# Substitutions in a minibinder against an MSBL1 N-acetyltransferase domain

The target, an N-acetyltransferase domain-containing protein from candidate division MSBL1: MANFDPSYVNEIIEIEEEVFQDPWPGSLLRRIGKRNPKGFKVAISENRILGYAVGRVETKNGTSLGHLMDLAVDMEYRRRGVGSALLKEIGDYFEKKEAEGAWLEMRKGHQKARKFYQQNGYEKFDVKEGYYSDGTNAVIMSKELDI

The starting design, a 66-residue minibinder: MSRRRRRRLERRIRRILNRKDRKYKKYSDEELDEMIDYLAAFGADDDDITDEELDVLIDMYIRMRR

This is the structural model for those sequences.
Amino acid sequence: MANFDPSYVNEIIEIEEEVFQDPWPGSLLRRIGKRNPKGFKVAISENRILGYAVGRVETKNGTSLGHLMDLAVDMEYRRRGVGSALLKEIGDYFEKKEAEGAWLEMRKGHQKARKFYQQNGYEKFDVKEGYYSDGTNAVIMSKELDI
Amino acid sequence: MSRRRRRRLERRIRRILNRKDRKYKKYSDEELDEMIDYLAAFGADDDDITDEELDVLIDMYIRMRR
Repeated sequence: MANFDPSYVNEIIEIEEEVFQDPWPGSLLRRIGKRNPKGFKVAISENRILGYAVGRVETKNGTSLGHLMDLAVDMEYRRRGVGSALLKEIGDYFEKKEAEGAWLEMRKGHQKARKFYQQNGYEKFDVKEGYYSDGTNAVIMSKELDI
Repeated sequence: MSRRRRRRLERRIRRILNRKDRKYKKYSDEELDEMIDYLAAFGADDDDITDEELDVLIDMYIRMRR
């Protein structure tokens, strides 16, 4: 595991475009990673990027929460624990920033993703209607953190 | 961020909001200040940020607020 480095960005972009139908622009991934590399965790093995997680801690009115904004694993390395390892690393980062909890949004009906987050201690917290541009609802998943 | 950069970013945000949604909600100055602070944490105040990048960040903020 490592924090973001600009040398990783091309492989990260390739994974982003492979995994998501509506990927973030590569320049935005680079910008976010350069601005907050500690919140951009990268799974590396033998000089190859296996996946990454992007998160941010926001503090409002004395409450700090970690937002898992993006999580992707190279399709060839799925089901090998890479996703869970990334969740642990970004969760540890949120805890170091004294976040009381973590949250994420995902497409409603994506049962594999829901099961994955549940196995990692996340629970359904809310549903937001029409959240995505295609009208799909989002499930909001959350987890209390031990700080 | 300087006052000049903040005003420039605000103007870009207003243009993007107007283009994205013909039913655009008018944002109060306080609501825009909160949005600007959120976006700046991701580098929205950088000189070379693009409208495409801003569009994604604005969408993320709006979706979070419902």

The binder meets the target through its second and third helices and the acidic loop between them. That loop faces the target's helical Arg31 and Arg35, while helix 2 lies against Ile32 and the strand residues Arg56 and Met69. Helix 3 runs from the target's Pro25, Ser27 and Leu28 toward Trp103 and Tyr131.

All structures and changes in binding described here are computed from modelled interfaces, and none is measured. Each variant is made from, and compared with, the working design, meaning the best one so far.

## D47E

D47E ranks about level with the starting design and is not kept. Neither aspartate nor the longer glutamate makes a lasting target contact from this binder loop position, which fits the lack of change.

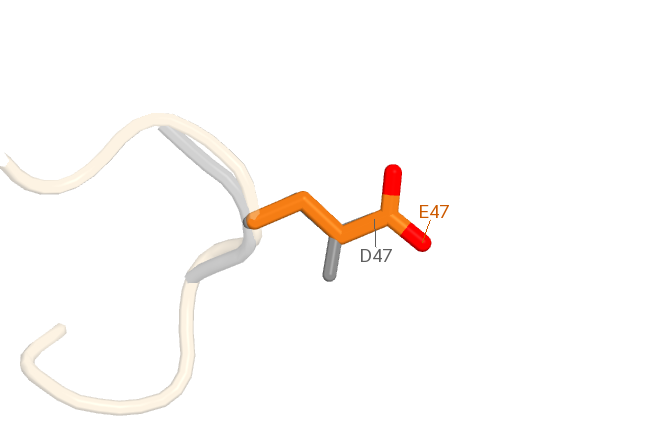
D47E, with no target residue near enough to draw; close-ups show old side chains in gray, new ones in orange and target residues in blue. Only one of the repeated predictions is pictured each time, with dashes for its possible hydrogen bonds; the description keeps to bonds found in a majority of the models.

## A41L and V56K

A41L with V56K underperforms in silico and is dropped. In binder helix 2, Leu41 rests on the target's Arg56, which alanine only grazed. In helix 3, Lys56 forms a salt bridge with the target's Asp22 and still touches Pro25, but gives up valine's contact with Leu28. The charge pair may be poor compensation for nonpolar packing, though either substitution could be responsible.

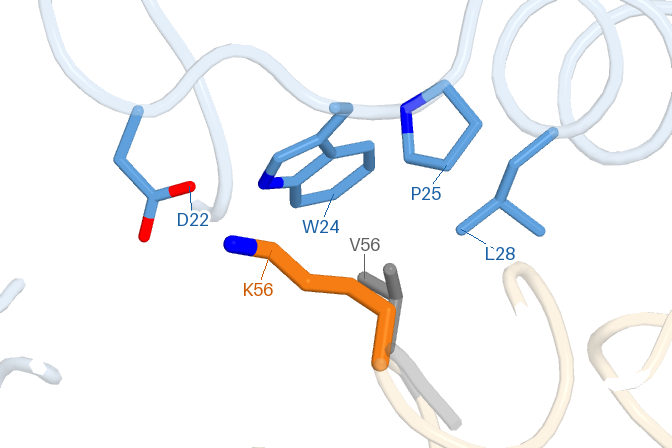
V56K beside the target's Asp22, Trp24, Pro25 and Leu28.

## F42Y and I49N

The variant carrying F42Y and I49N ranks worse. Tyr42 keeps phenylalanine's contacts with the target's Ile32, Arg56 and Met69 and adds a hydrogen bond to Arg56. In the binder loop, Asn49 largely leaves the target's Arg31, against which isoleucine lay, and the binder's Asp45 loses its salt bridge to Arg35. A loosened loop is a plausible cause, and the starting design stands.

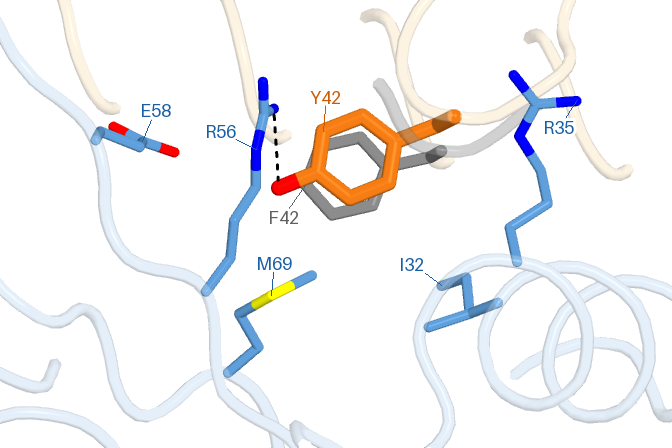
F42Y among the target's Ile32, Arg35, Arg56, Glu58 and Met69.

## M60R

M60R leaves the ranking essentially unchanged. In binder helix 3, methionine touches the target's Met69. Arginine keeps that contact, reaches Trp24, hydrogen-bonds to the Met69 backbone and pairs with Glu105. The cost of removing water from its charged group may cancel these gains, and it is not adopted.

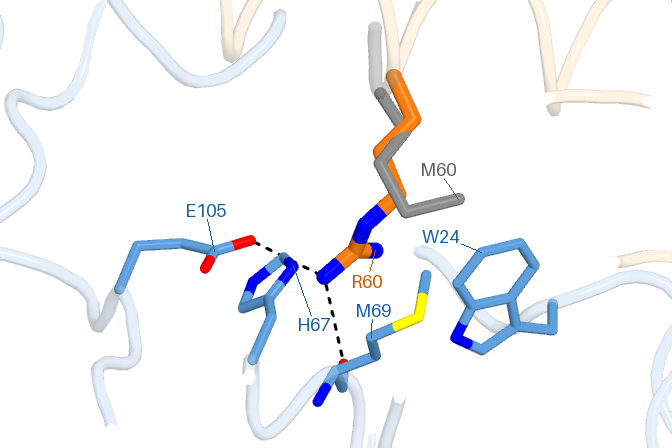
M60R with the target's Trp24, His67, Met69 and Glu105.

## D46E and M64Q

Together, D46E and M64Q outperform the starting design in silico and become the working design. Glu46 preserves the binder loop's salt bridges to the target's Arg31 and Arg35. Near the end of helix 3, Gln64 retains methionine's contact with the target's Trp103, and also touches and hydrogen-bonds to His67. The binder's Arg65 gains a salt bridge to Glu58. An amide may suit this partly polar patch, but neither substitution is tested alone.

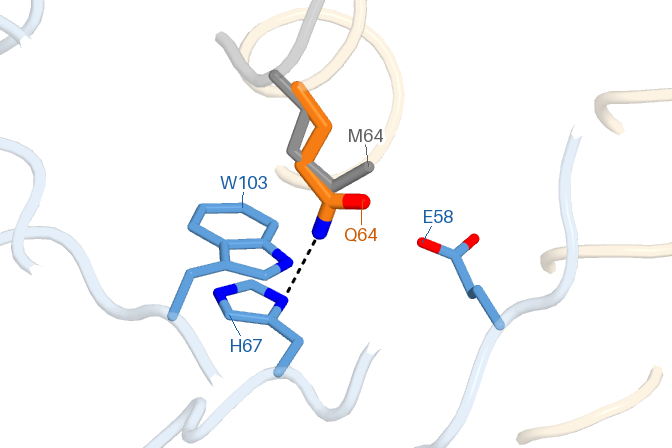
M64Q near the target's Glu58, His67 and Trp103.

## Y38R

Y38R ranks worse, so tyrosine stays. Its ring in binder helix 2 lies on the target's Arg56, whereas arginine leaves that residue and only brushes Glu58. The binder's Arg65 also loses its salt bridge to Glu58. A flexible positive side chain is probably a poor replacement for a ring beside a target arginine.

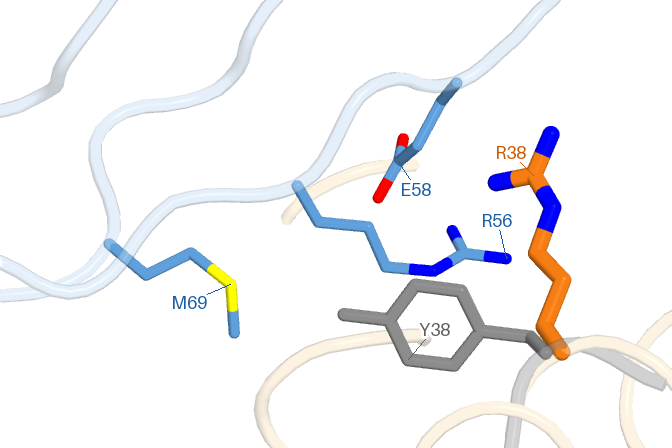
Y38R with the target's Arg56, Glu58 and Met69.

## F42Y and Q64M

Combining F42Y with Q64M underperforms heavily in silico, and both are discarded. The binder's Tyr42 touches the same target residues as phenylalanine, this time without a hydrogen bond. Met64 stays on the target's Trp103 but loses glutamine's interactions with His67. That loss and a poorly satisfied tyrosine hydroxyl could both contribute.

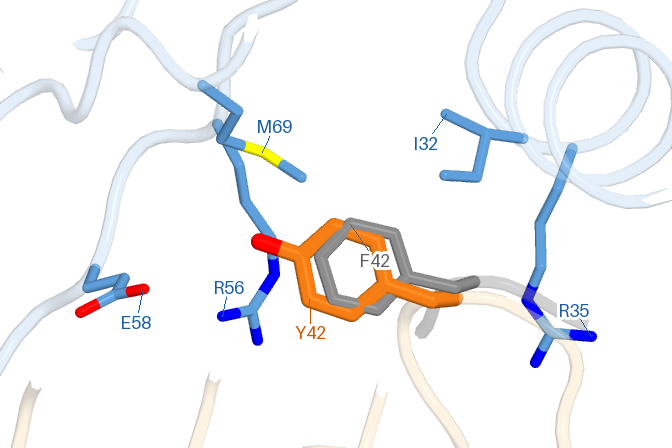
F42Y surrounded by the target's Ile32, Arg35, Arg56, Glu58 and Met69.

## A41S

A41S ranks better and joins the working design. Alanine in binder helix 2 scarcely reaches the target's Arg35 and Arg56, while serine hydrogen-bonds to Arg56. A small hydroxyl seems to suit this arginine-lined spot. The gain comes even though the binder's Tyr38 leaves Arg56 and its Asp45 loses the salt bridge to Arg35.

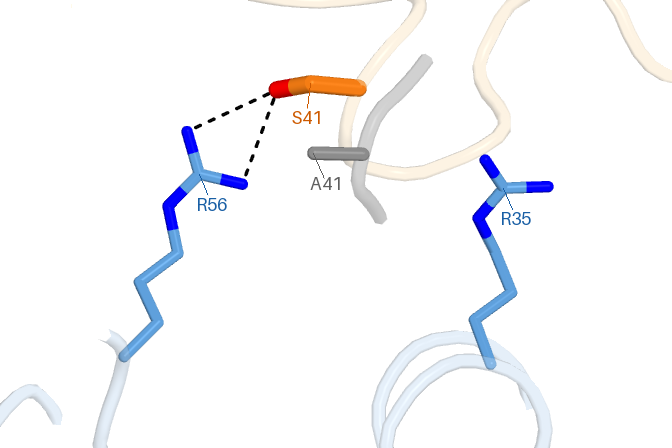
A41S next to the target's Arg35 and Arg56.

## M60L and R63I

With M60L and R63I, both in binder helix 3, the variant outperforms the working design in silico and replaces it. Leu60 settles against the target's Trp24 and Met69, which methionine by now only skims. Arg63 touched the target's Tyr131 and hydrogen-bonded to its backbone; Ile63 instead nestles among Trp103, Glu105, Lys128, Tyr131 and Ile140. The binder's Asp59 also gains contact with Tyr131, including a backbone hydrogen bond. Better nonpolar filling is the likely benefit, with the credit belonging to the pair.

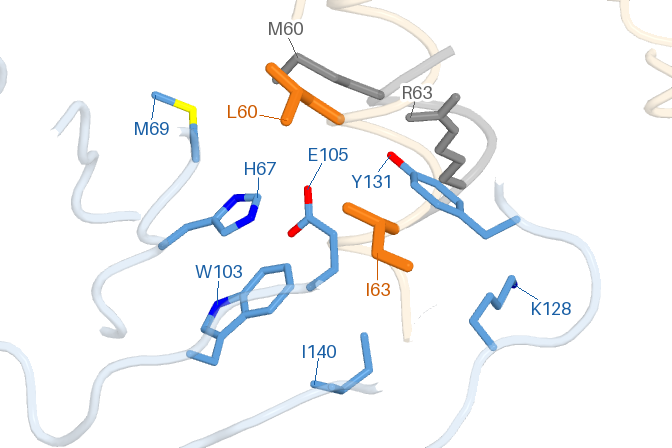
R63I and M60L with the target's His67, Met69, Trp103, Glu105, Lys128, Tyr131 and Ile140.

## D59L

On its own, D59L ranks better and is carried forward. Both residues lie against the target's Tyr131 from binder helix 3 and hydrogen-bond to it through the backbone, so the contacts do not explain the gain. Removing a negative charge from beside the aromatic ring may be what helps.

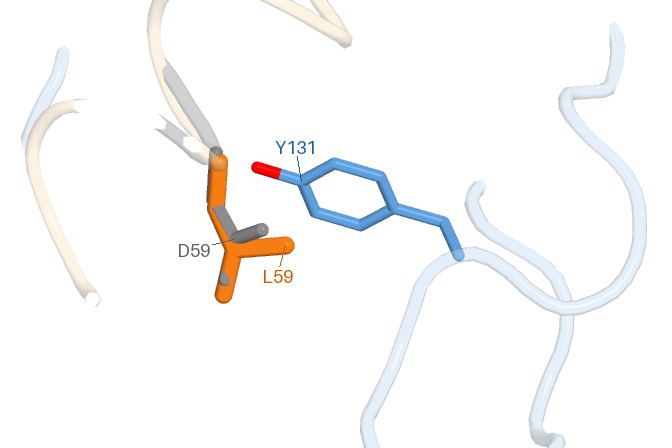
D59L against the target's Tyr131.

## F42E and I63H

F42E paired with I63H ranks far worse and is rejected. The binder's Glu42 forms a salt bridge with the target's Arg56 but abandons Ile32 and Met69. His63 keeps only Trp103 and Tyr131 of isoleucine's partners. The binder shifts on the target, and its Leu59 comes away from Tyr131. Making both hydrophobic positions polar probably removes packing that a salt bridge cannot replace.

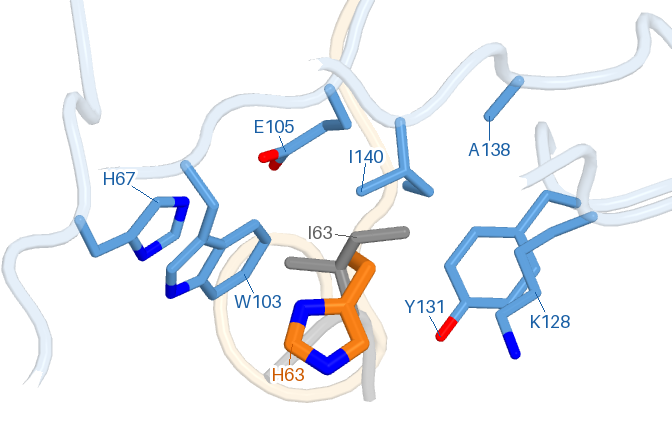
I63H amid the target's His67, Trp103, Glu105, Lys128, Tyr131, Ala138 and Ile140.

## E53N and I62Y

E53N and I62Y, in binder helix 3, underperform sharply in silico and are not retained. The variant has no reliable predicted placement, so its contacts are unknown. In the working design, Glu53 hydrogen-bonds to the target's Ser27, touches Leu28 and pairs with Arg31, while Ile62 rests on Tyr131. Shorter, neutral asparagine cannot make that salt bridge, and tyrosine might crowd Tyr131.

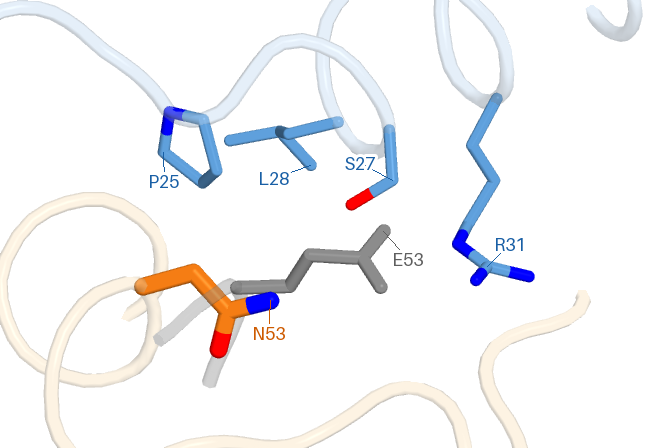
E53N, overlaid on the working design's pose, with the target's Pro25, Ser27, Leu28 and Arg31.

## V56A and L57I

V56A plus L57I ranks worse, leaving the working design as it is. Valine in binder helix 3 contacts the target's Trp24 and Leu28, which alanine hardly reaches. Ile57 touches Leu28 as leucine did. Lost nonpolar bulk at position 56 is the more visible explanation, although isoleucine's different branching may matter too.

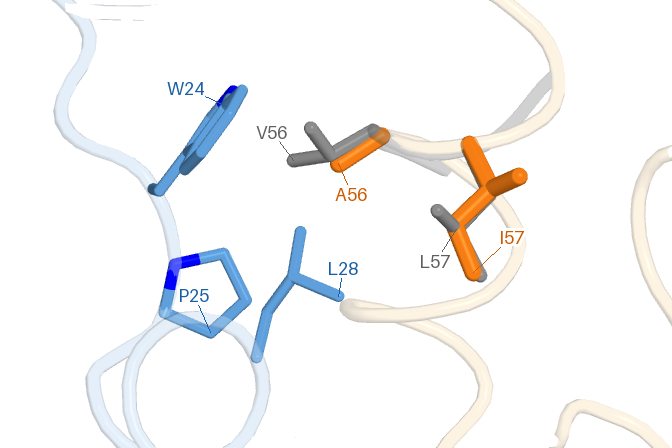
V56A and L57I facing the target's Trp24, Pro25 and Leu28.

## L59A

L59A makes little difference to the ranking, and leucine remains. The binder's Ala59 keeps both the packing and the backbone hydrogen bond with the target's Tyr131. This suggests that the earlier gain from D59L owes more to losing aspartate than to leucine's size.

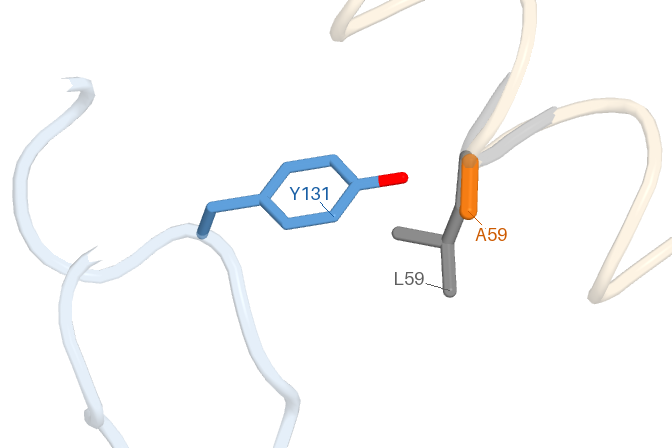
L59A beside the target's Tyr131.

## E52D and E53R

The E52D and E53R variant ranks much worse and is set aside, with no dependable model of how it sits. Position 52, early in binder helix 3, trades the glutamate resting on the target's Pro25 for a shorter side chain. Position 53 reverses its charge opposite the target's Arg31, which would be expected to turn attraction into repulsion.

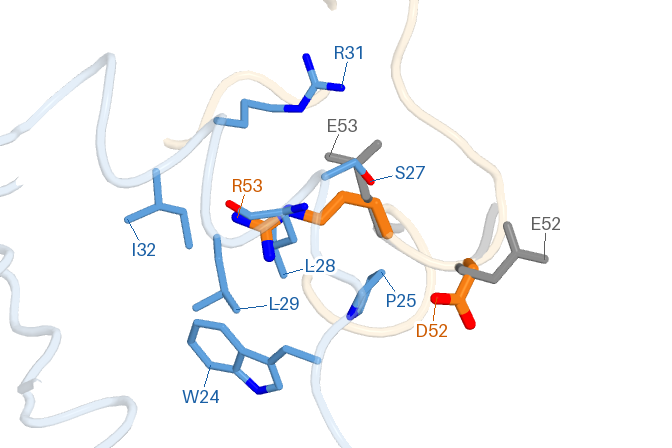
E53R and E52D, overlaid on the working design's pose, with the target's Trp24, Pro25, Ser27, Leu28, Leu29, Arg31 and Ile32.

## S41P and L59D

S41P with L59D underperforms by a wide margin in silico, and neither is kept. The binder's Pro41 touches the target's Arg56 and makes a backbone hydrogen bond to Arg35, but loses serine's bond to Arg56 and may strain helix 2. Asp59 retains the Tyr131 contacts while restoring a residue that ranked below leucine earlier. Both probably contribute.

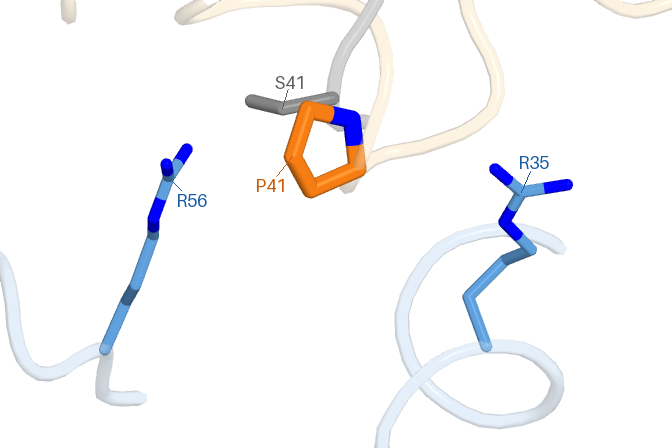
S41P by the target's Arg35 and Arg56.

## E53R and L59E

E53R and L59E together rank far worse and are not adopted. The binder's position is again too uncertain to read contacts. Arg53 forfeits glutamate's pairing with the target's Arg31, and Glu59 returns an acid to the position facing Tyr131. Every variant replacing Glu53 loses a reliable placement, which points to that residue, though each carries a second substitution.

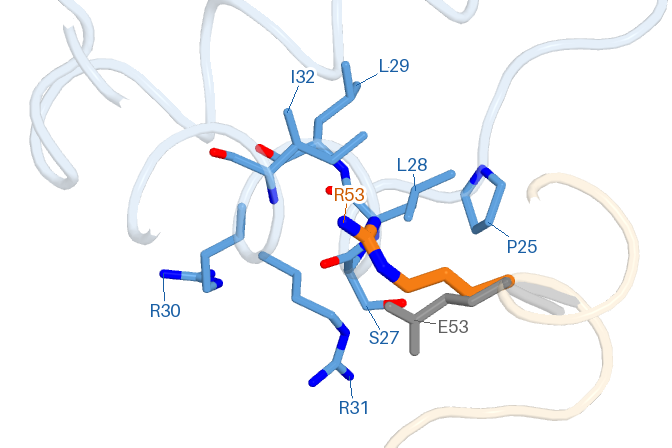
E53R, overlaid on the working design's pose, with the target's Pro25, Ser27, Leu28, Leu29, Arg30, Arg31 and Ile32.

## A41S, D46E, D59L, M60L, R63I and M64Q combined

The best design overall carries these substitutions, ranks far better than the start and has a confidently predicted interface.

Its sequence: MSRRRRRRLERRIRRILNRKDRKYKKYSDEELDEMIDYLASFGADEDDITDEELDVLILLYIIQRR

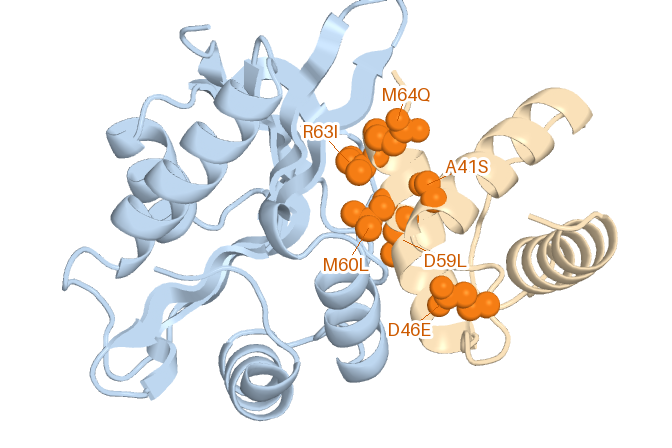
The whole final complex, with the target in pale blue, the binder in pale orange and side chains that differ from the start as orange spheres.

For this target, the predictions favor hydrophobic packing flanked by well-placed polar groups. On the binder, that means Phe42 against the target's Ile32 and Met69, Val56 and Leu57 over Leu28, Leu60 against Trp24 and Met69, and Ile63 among Trp103, Tyr131 and Ile140. Position 59, beside Tyr131, does about equally well with leucine or alanine.

The favored polar pattern keeps the binder's Glu46, Asp48 and Glu53 facing the target's Arg31, with Glu46 also reaching Arg35. Helix 2 is best served by tyrosine at 38 and serine at 41, the latter bonding to the target's Arg56. Glutamine is preferred at 64, though its bond to His67 is absent from the final model, leaving contact with Trp103.

The predictions disfavor arginine at binder position 38 and aspartate at 59. On the less certain evidence of paired substitutions, they also argue against replacing Glu53 or Phe42, shrinking or charging Val56, putting proline at 41, and making Ile49 or Ile63 polar. A new salt bridge alone is no assurance of better predicted binding, especially where it costs hydrophobic packing.